# Fitting an antibody to the sporulation protein YqfC

How does an antibody grip a surface that mixes exposed backbone, oily side chains and positive charge? This site on YqfC, a sporulation protein from Symbiobacteriaceae, spreads all three across neighboring strands and loops. A binder has to cover the nonpolar parts while finding partners for the polar groups it takes out of water.

The target sequence: MQQRRRSLGERLVSLLELPGDAVLDVPRAVLIGSMELVVENHRGLLEYRPERVVLRLPDGTMTVDGADLRIGFLSPEQVVIRGRIDGLRQAPAEGGGA

The starting antibody Fv, VH and VL: VH: QVQLQESGPGLVKPSETLSLTCTVSGFSVRTNLWHWVRQAPGKGLEWLGVIDYSGWTAYNTPFTSRLTISVDTSKNQFSLKLSSVTAADTAVYYCAREEYESFDHWGQGTLVTVSS VL: EIVLTQSPDFQSVTPKEKVTITCRASQSVGDNLHWYQQKPDQSPKLLIKHASELESGIPSRFSGSGSGTDFTLTINSLEAEDAATYYCQQGLSLPLTFGQGTKLEIK

Here is the predicted structure of the unmutated complex.
Amino acid sequence: MQQRRRSLGERLVSLLELPGDAVLDVPRAVLIGSMELVVENHRGLLEYRPERVVLRLPDGTMTVDGADLRIGFLSPEQVVIRGRIDGLRQAPAEGGGA
Amino acid sequence: QVQLQESGPGLVKPSETLSLTCTVSGFSVRTNLWHWVRQAPGKGLEWLGVIDYSGWTAYNTPFTSRLTISVDTSKNQFSLKLSSVTAADTAVYYCAREEYESFDHWGQGTLVTVSS
Amino acid sequence: EIVLTQSPDFQSVTPKEKVTITCRASQSVGDNLHWYQQKPDQSPKLLIKHASELESGIPSRFSGSGSGTDFTLTINSLEAEDAATYYCQQGLSLPLTFGQGTKLEIK
Repeated sequence: MQQRRRSLGERLVSLLELPGDAVLDVPRAVLIGSMELVVENHRGLLEYRPERVVLRLPDGTMTVDGADLRIGFLSPEQVVIRGRIDGLRQAPAEGGGA
Repeated sequence: QVQLQESGPGLVKPSETLSLTCTVSGFSVRTNLWHWVRQAPGKGLEWLGVIDYSGWTAYNTPFTSRLTISVDTSKNQFSLKLSSVTAADTAVYYCAREEYESFDHWGQGTLVTVSS
Repeated sequence: EIVLTQSPDFQSVTPKEKVTITCRASQSVGDNLHWYQQKPDQSPKLLIKHASELESGIPSRFSGSGSGTDFTLTINSLEAEDAATYYCQQGLSLPLTFGQGTKLEIK
């Protein structure tokens, strides 16, 4: 049997693969319950703490507030954040952001 | 299949900089989180730090002033530099891949001895 | 920093016995607790992830249980090849930390 052990977040990332005509360079966030967040088209981490994860986006940042936050999966295309998700905020780039 | 291999000098003089590279094959360093862990002879495992593909890093508290981790995505490698070494830095150094919060692949380790 | 304390530090065991190793965290780590086996002169090998999930390719005699602060690794019928040092690791909070290790030897 060729079964890999995958977390819930990994399985959900597989289900969220974009079709070939998907919109490019637009961040996309999918909240699954209150415990898993998938963010597509991000540009990497800025902050990574149990209560706050900050992601770079093409045109700004996304802040995830919560508790026990951990990166479940990270690639240039997607990031999966696990934990109690209390809120998300987007902000535009400030003076040539990162 | 994923393989990680540490490389670098096995002997470093006190006060100099320890420099190691982890070469990743069978998987892209642009995916996942990448770690350095060390183990002094006869001792337990000590986490040193982590890097992602964009260059974001975090370091264990005792090492924040001496440790630099870097990534070269074009070579599929990530590296460690530890400055101002002493005999206490003698250890086997491991690179490791994190997948969903655990270390599922490890390099074979390389012993670095700090000695005059 | 989350401190992980393993028990026992050392155990000499007979083949076919059931072996239990514990790991206690200084604060809750939920299920973000992982177990590794390290044989002499080898790298650590992941056995159990997220407290109870058996890693692919690991024999079913290994199992894990617990949540929060108290965790257990069990080897239900010890084999000679299981002589090794075992470490728990929490992945919840940076800095990541390991237990001090539990060395198993065969009588």

Every structure and outcome here comes from computation, and none from measurement. Numbering is sequential along each chain. Binder residues carry a VH or VL label, and unlabelled residues belong to the target. Each design is built on and compared with the working design, the best so far.

Design 1. VL Leu92 rests against the target's Asp68, and VL Leu94 grazes its Tyr48. Can VL Leu92 to Ser with VL Leu94 to Trp be regarded as beneficial? Prediction: yes, and this becomes the working design. VL Trp94 packs against Tyr48 and hydrogen bonds to its backbone, while VL Ser92 gives up Asp68. The indole, a broad ring with its own hydrogen bond donor, plausibly helps, though the two mutations are not separated.

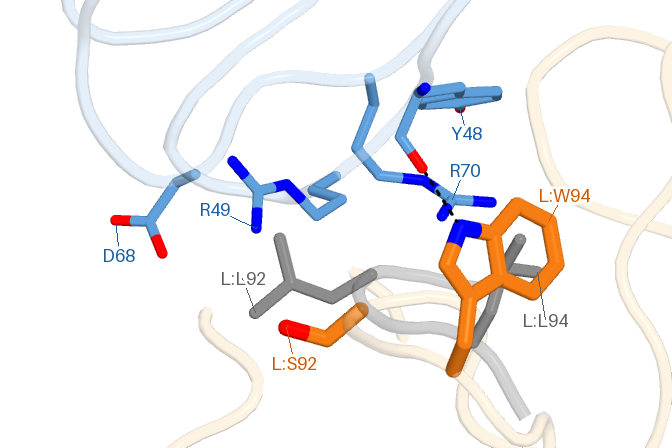
VL Leu94 to Trp and VL Leu92 to Ser, with old side chains gray, new ones orange, and target Tyr48, Arg49, Asp68 and Arg70 blue. The close-ups each come from a single predicted structure, whose polar contacts are dashed; only those that persist from model to model count as bonds in the text.

Design 2. VH Leu33 lightly touches Leu45, Tyr48 and Leu74, and VL Asn32 brushes Arg70. True or false: VH Leu33 to Asn with VL Asn32 to Val would boost affinity? Prediction: false; affinity falls steeply. No reliable bound arrangement emerges, so the new contacts are unknown. A polar amide may be a poor substitute for leucine among such oily neighbors.

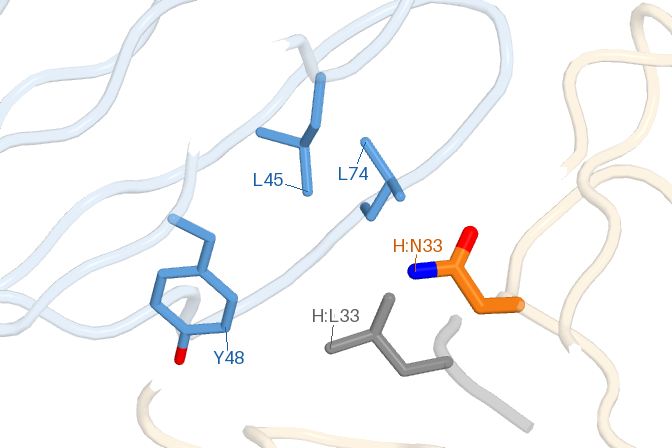
VH Leu33 to Asn beside target Leu45, Tyr48 and Leu74.

Design 3. VH Thr31 lies against Phe73 and Ser75, and VH Asn32 shares a backbone hydrogen bond with Leu74. Which way would binding move with VH Thr31 to Tyr and VH Asn32 to Val? Prediction: downward. VH Val32 keeps the bond and meets Phe73, but VH Tyr31 holds only Ser75, and VH Tyr53 loses its grip on Gly44. The reshaped loop may disturb its neighbor.

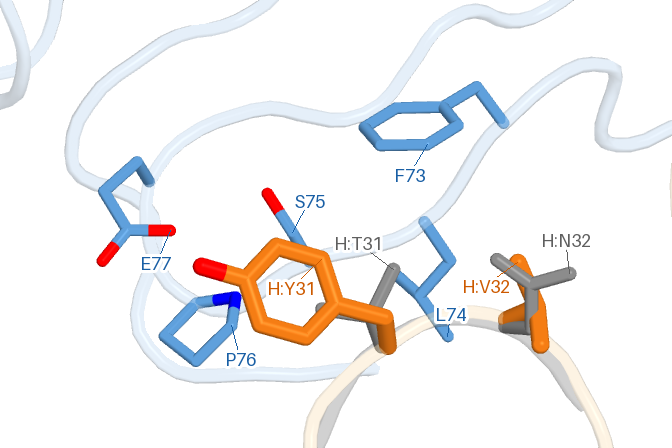
VH Thr31 to Tyr and VH Asn32 to Val along target Phe73 through Glu77.

Design 4. VH Leu33 skims Leu45, Tyr48 and Leu74, while VH Tyr100 covers Gly72. What is expected of VH Leu33 to Val with VH Tyr100 to Asn? Prediction: binding is severely impaired. The model finds no convincing placement for the antibody. Both side chains shrink, which could leave too little surface to meet the target.

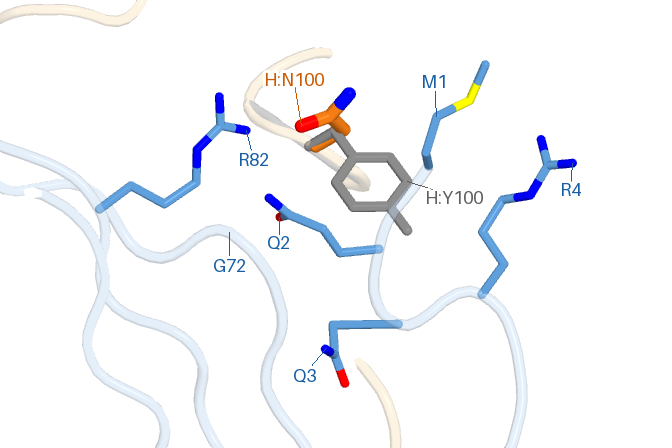
VH Tyr100 to Asn, overlaid on the earlier design's pose, with target Gly72 and Arg82.

Design 5. VH Asn32 bonds backbone to backbone with Leu74, while VH Asp52 contacts Leu45 and Leu74 and hydrogen bonds to the Leu45 backbone. Is VH Asn32 to Gly with VH Asp52 to Glu beneficial? Prediction: yes, and both mutations join the working design. VH Gly32 preserves its bond, and VH Glu52 touches both leucines, here without the hydrogen bond. Elsewhere, VH Tyr100 gains a backbone bond with Gly72 and contact with Phe73, and VL Asp31 forms a salt bridge with Arg70. A more flexible backbone and a longer acid may together let the loops settle better.

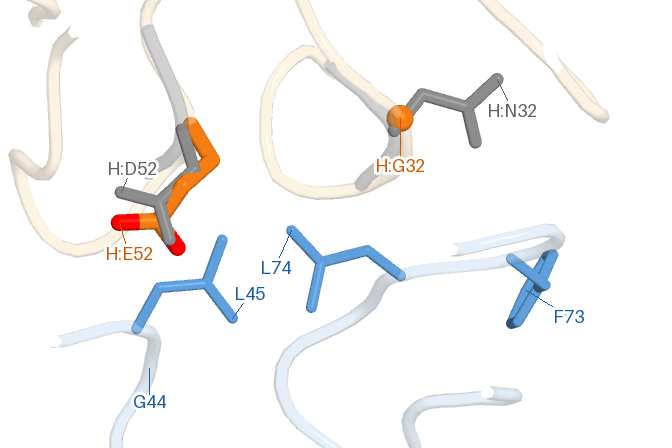
VH Asp52 to Glu and VH Asn32 to Gly near target Gly44, Leu45, Phe73 and Leu74.

Design 6. VH Tyr53 leans on His42 and Pro76, and VH Trp56 spans Leu45, Leu46 and Tyr48. True or false: VH Tyr53 to Ser with VH Trp56 to Phe would raise affinity? Prediction: false; it drops sharply. VH Ser53 makes no lasting contact, VH Phe56 trades Leu46 for Glu47, and the salt bridge from VH Glu101 to Arg70 disappears. Lost aromatic surface in CDR-H2 is a likely cause.

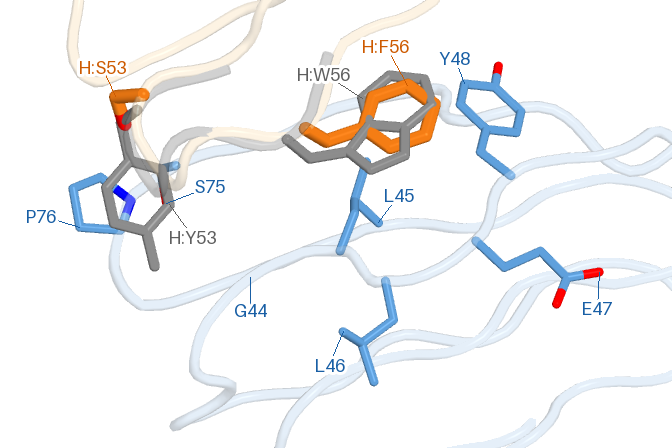
VH Trp56 to Phe and VH Tyr53 to Ser with target Gly44 through Tyr48 and Pro76.

Design 7. VH Gly32 pairs with the Leu74 backbone, and VH Ser54 just reaches Arg43, Gly44, Leu45 and Arg56. Where would binding go with VH Gly32 to Asp and VH Ser54 to Val? Prediction: downward. VH Asp32 retains the pairing and VH Val54 settles on Gly44, but VH Leu33 loses its packing with Leu74, VH Tyr53 leaves His42, and VH Tyr100 loses its bond to Gly72. The added bulk may nudge several loops out of place.

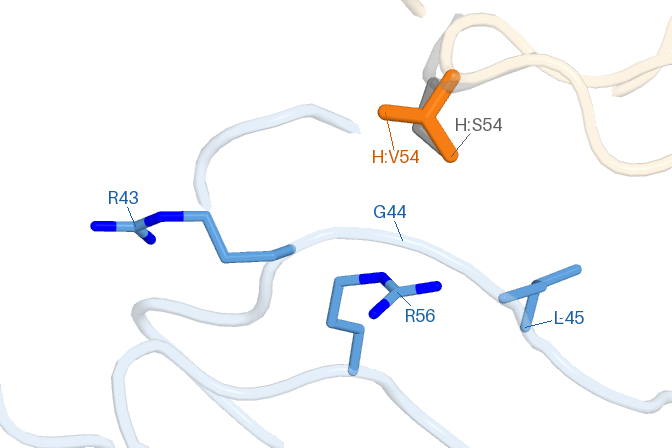
VH Ser54 to Val among target Arg43, Gly44, Leu45 and Arg56.

Design 8. VH Glu98 grazes Ile71, while VH Glu101 lies along Arg70 in a salt bridge. What should follow from VH Glu98 to Lys with VH Glu101 to Asp? Prediction: binding is impaired. VH Asp101 keeps the bridge, VH Lys98 finds no steady partner, and VH Tyr100 gains Ile71 but loses Phe73 and its Gly72 bond. A positive charge probably suits this arginine-bearing patch poorly.

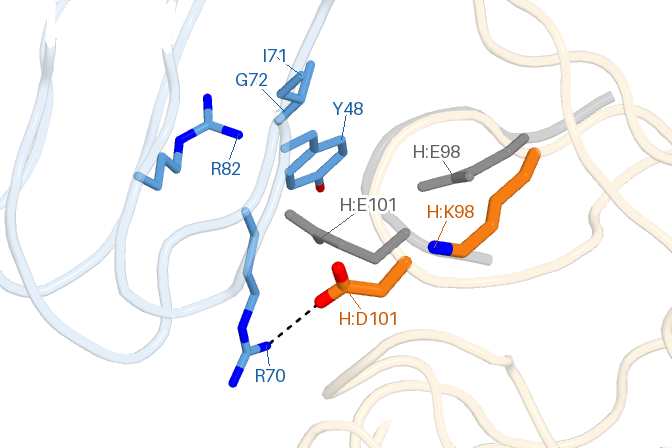
VH Glu101 to Asp and VH Glu98 to Lys with target Arg70, Ile71, Gly72 and Arg82.

Design 9. VH Tyr53 contacts His42 and Pro76, and VH Glu98 brushes Ile71. Would VH Tyr53 to Ile with VH Glu98 to Phe help engage the target? Prediction: no, the pair is strongly detrimental. VH Ile53 hardly reaches Pro76, VH Phe98 engages nothing consistently, and VL Asp31 loses its bridge to Arg70. Oily side chains seem to offer little unless they reach the surface.

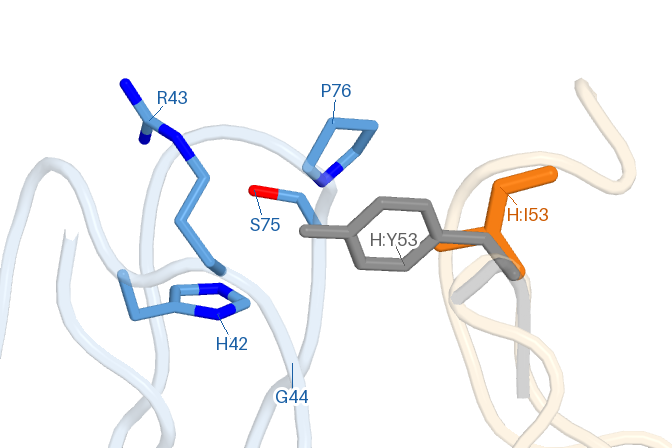
VH Tyr53 to Ile near target His42, Gly44 and Pro76.

Design 10. VH Thr31 sits against Phe73 and Ser75, and VL Trp94 both packs and hydrogen bonds with Tyr48. True or false: VH Thr31 to Leu with VL Trp94 to Phe would increase affinity? Prediction: false; it falls a long way. VH Leu31 keeps only Ser75. VL Phe94 still meets Tyr48, but its ring has no donor for the hydrogen bond. Either loss could contribute.

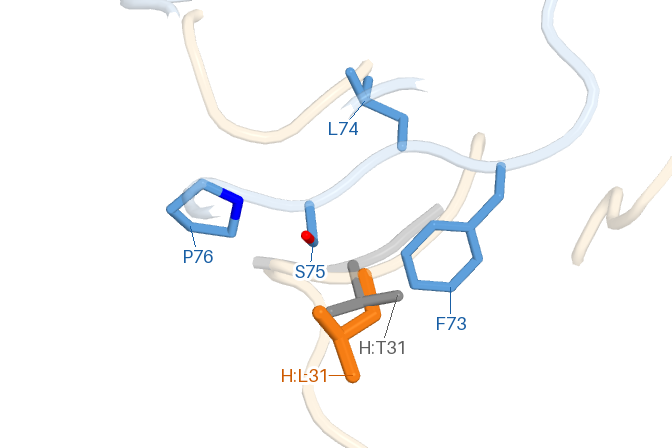
VH Thr31 to Leu beside target Phe73 through Pro76.

Design 11. VH Arg30 touches Pro76, VH Gly32 and VH Leu33 engage Leu74, and VH Tyr100 holds Gly72 and Phe73. Which way would binding move with VH Arg30 to Trp, VH Gly32 to Trp, VH Leu33 to Ile and VH Tyr100 to Leu? Prediction: far downward. The complex is too uncertain for contacts to be read. Two new indoles could crowd CDR-H1 just as CDR-H3 loses a ring.

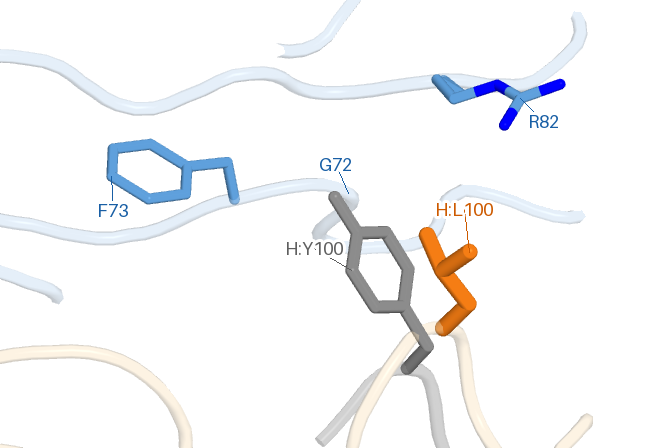
VH Tyr100 to Leu with target Gly72, Phe73 and Arg82.

Design 12. VH Thr31 meets Phe73 and Ser75, while VH Tyr100 covers Gly72 and Phe73. What is the expected result of VH Thr31 to Asp with VH Tyr100 to His? Prediction: binding is greatly impaired. VH Asp31 only skims Leu74, Ser75 and Pro76. VH His100 keeps the backbone bond with Gly72 but loses the packing. Both positions release Phe73, suggesting that covering this ring matters.

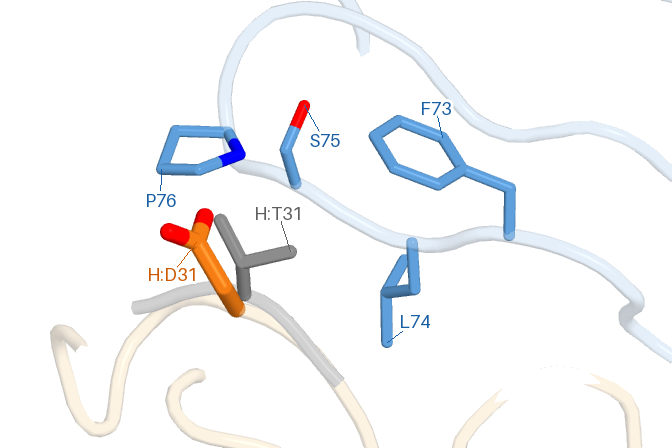
VH Thr31 to Asp alongside target Phe73 through Pro76.

Design 13. VH Glu99 makes glancing contact with Gly72 and Phe73, and VL Trp94 grips Tyr48. Can VH Glu99 to Arg with VL Trp94 to Leu be counted as beneficial? Prediction: no, it is highly detrimental. VH Arg99 lies against Phe73, but VL Leu94 scarcely meets Tyr48 and loses the hydrogen bond. The missing indole is a plausible cause, as is added positive charge near the target's arginines.

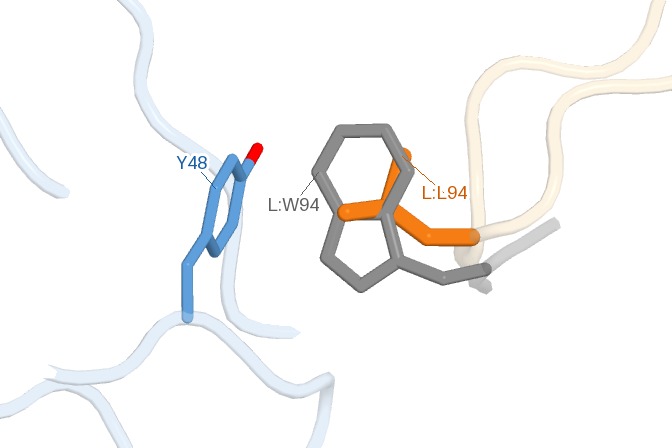
VL Trp94 to Leu next to target Tyr48.

Design 14. VH Glu52 rests on Leu45 and Leu74, and VH Tyr100 on Gly72 and Phe73. True or false: VH Glu52 to Phe with VH Tyr100 to Gln would strengthen binding? Prediction: false; it weakens greatly. The antibody shifts on the target, with VH Phe52 meeting His42 and Leu74 and VH Tyr53 leaving His42. VH Gln100 touches Gly72 but loses the backbone bond and Phe73. The new ring may be too bulky for the previous arrangement.

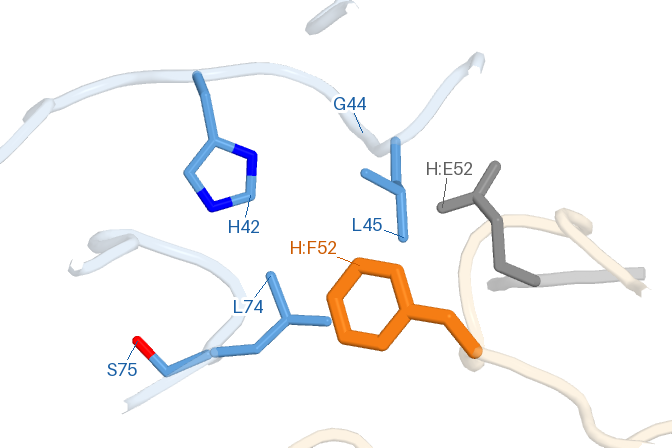
VH Glu52 to Phe among target His42, Leu45 and Leu74.

Design 15. VH Arg30 contacts Pro76 and VH Glu99 brushes Gly72 and Phe73, while VH Phe103 and VL Ser52 have no regular target partner. Where would binding go with VH Arg30 to Ser, VH Glu99 to Tyr, VH Phe103 to Leu and VL Ser52 to Thr? Prediction: upward, and all four enter the working design. VH Ser30 still meets Pro76, VH Tyr99 packs against Phe73, and the other two still make no steady contact. The meeting of aromatic rings is an appealing explanation, but no mutation is tested alone.

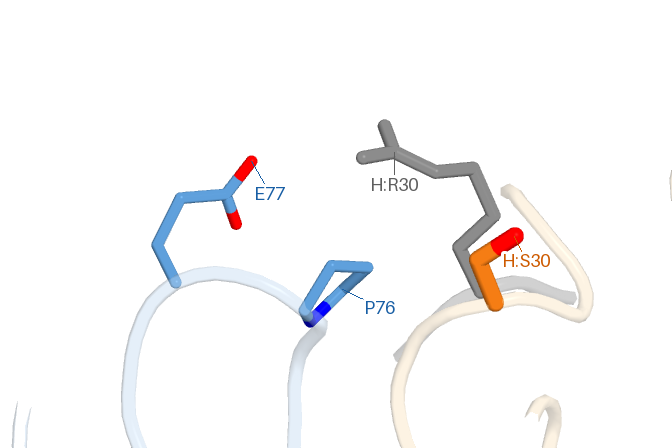
VH Arg30 to Ser beside target Pro76 and Glu77.

Design 16. VH Leu33 now rests on Ile71, VL Leu96 grazes Arg70, and VL Asp31 and VL His50 lack stable contacts. What is expected of VH Leu33 to Asp, VL Asp31 to Glu, VL His50 to Tyr and VL Leu96 to Gln? Prediction: binding is severely impaired. There is no trustworthy complex to inspect. Burying an acid beside Ile71 would probably be costly, though the VL mutations may share the blame.

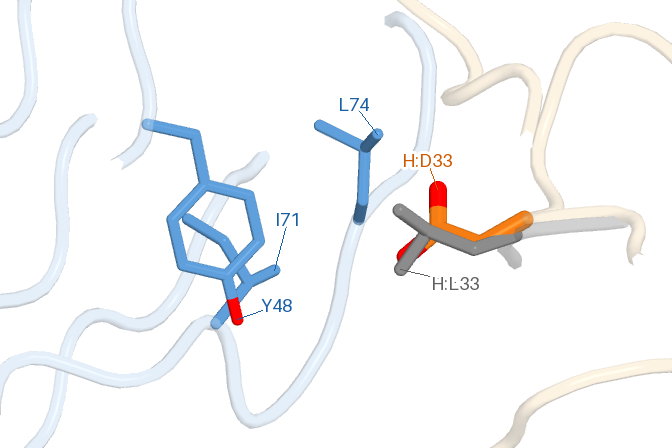
VH Leu33 to Asp, overlaid on the earlier design's pose, with target Tyr48, Ile71 and Leu74.

Design 17. VH Thr31 contacts Phe73 and Ser75, and VH Tyr100 holds Gly72 and Phe73. VH Glu52 touches Leu45 and Leu74 and now bonds to the Leu45 backbone, while the VL Gly91 backbone bonds to Arg70. Are VH Thr31 to Tyr, VH Glu52 to Leu, VH Tyr100 to Trp and VL Gly91 to Glu beneficial together? Prediction: no, they are strongly detrimental. No dependable binding geometry appears. Enlarging three contact residues while removing a polar group may be more than the interface can absorb.

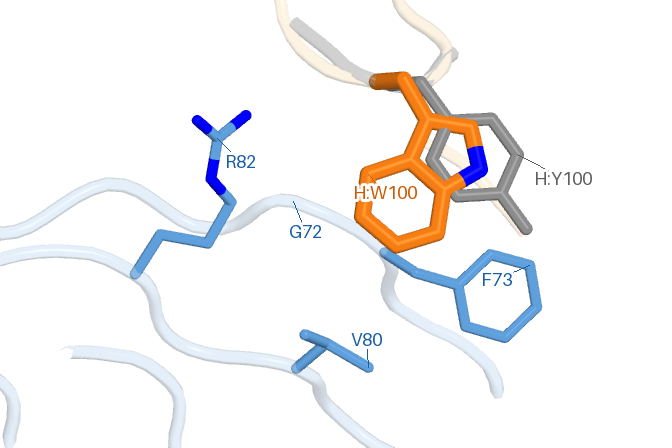
VH Tyr100 to Trp with target Gly72, Phe73, Val80 and Arg82.

Design 18. VH Ser30 touches Pro76, VH Glu52 engages Leu45 and Leu74, VL Ser92 skims Pro50 and Arg70, and VL Trp94 holds Tyr48. True or false: VH Ser30 to Arg, VH Glu52 to Asp, VL Ser92 to Leu and VL Trp94 to Leu, all reversions, would boost affinity? Prediction: false; it drops steeply. VH Arg30 keeps Pro76 and VL Leu92 regains Asp68, but VH Asp52 retains only Leu74, VL Leu94 leaves Tyr48, and VH Tyr53 loses its bond to Gly44. A looser hold from Gly44 to Tyr48 likely explains the drop.

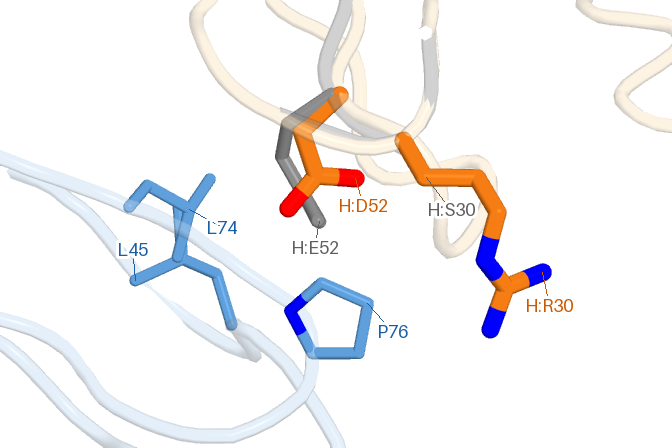
VH Glu52 to Asp and VH Ser30 to Arg, with the old binder overlaid on the new pose, near target Leu45, Leu74 and Pro76.

Design 15 is the best overall and is predicted to bind far better than the start. It combines the mutations of designs 1, 5 and 15.

Its sequence: VH: QVQLQESGPGLVKPSETLSLTCTVSGFSVSTGLWHWVRQAPGKGLEWLGVIEYSGWTAYNTPFTSRLTISVDTSKNQFSLKLSSVTAADTAVYYCAREYYESLDHWGQGTLVTVSS VL: EIVLTQSPDFQSVTPKEKVTITCRASQSVGDNLHWYQQKPDQSPKLLIKHATELESGIPSRFSGSGSGTDFTLTINSLEAEDAATYYCQQGSSWPLTFGQGTKLEIK

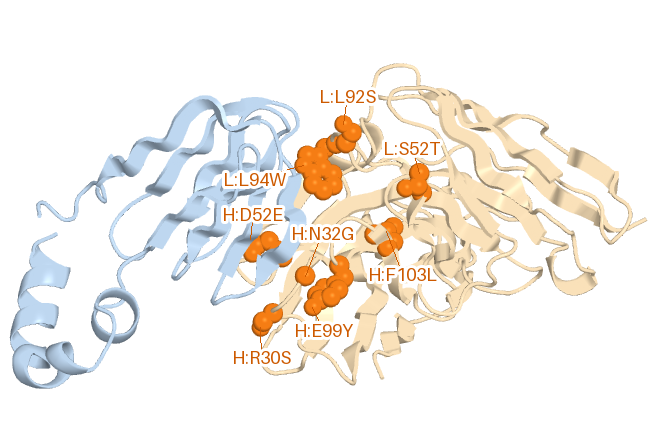
The final complex, with the target pale blue, the binder pale orange and side chains that differ from the start as orange spheres.

What does this target want from a binder? The predictions favor backbone hydrogen bonds surrounded by close, often aromatic, packing. Along the target's Gly44 to Tyr48 stretch, that means large rings at VH Tyr53, VH Trp56 and VL Trp94, with VH Glu52 and VH Ser54 bonding to the Leu45 backbone. Along Ile71 to Pro76, it means backbone pairing through VH Gly32 and VH Tyr100, a leucine at VH 33, and compact VH Thr31 joining VH Tyr99 and VH Tyr100 around Phe73. Acids at VH 98 and VH 101 answer Arg70 and Arg82, helped by the VL Gly91 backbone.

Because mutations always come in groups, each preference remains an inference. Taken together, the predictions favor keeping the contact rings full-sized, VH 31 and VH 32 small, and VH Leu33 unchanged. They argue against positive charge in CDR-H3, and against trading a hydrogen-bonding side chain for one that is merely oily.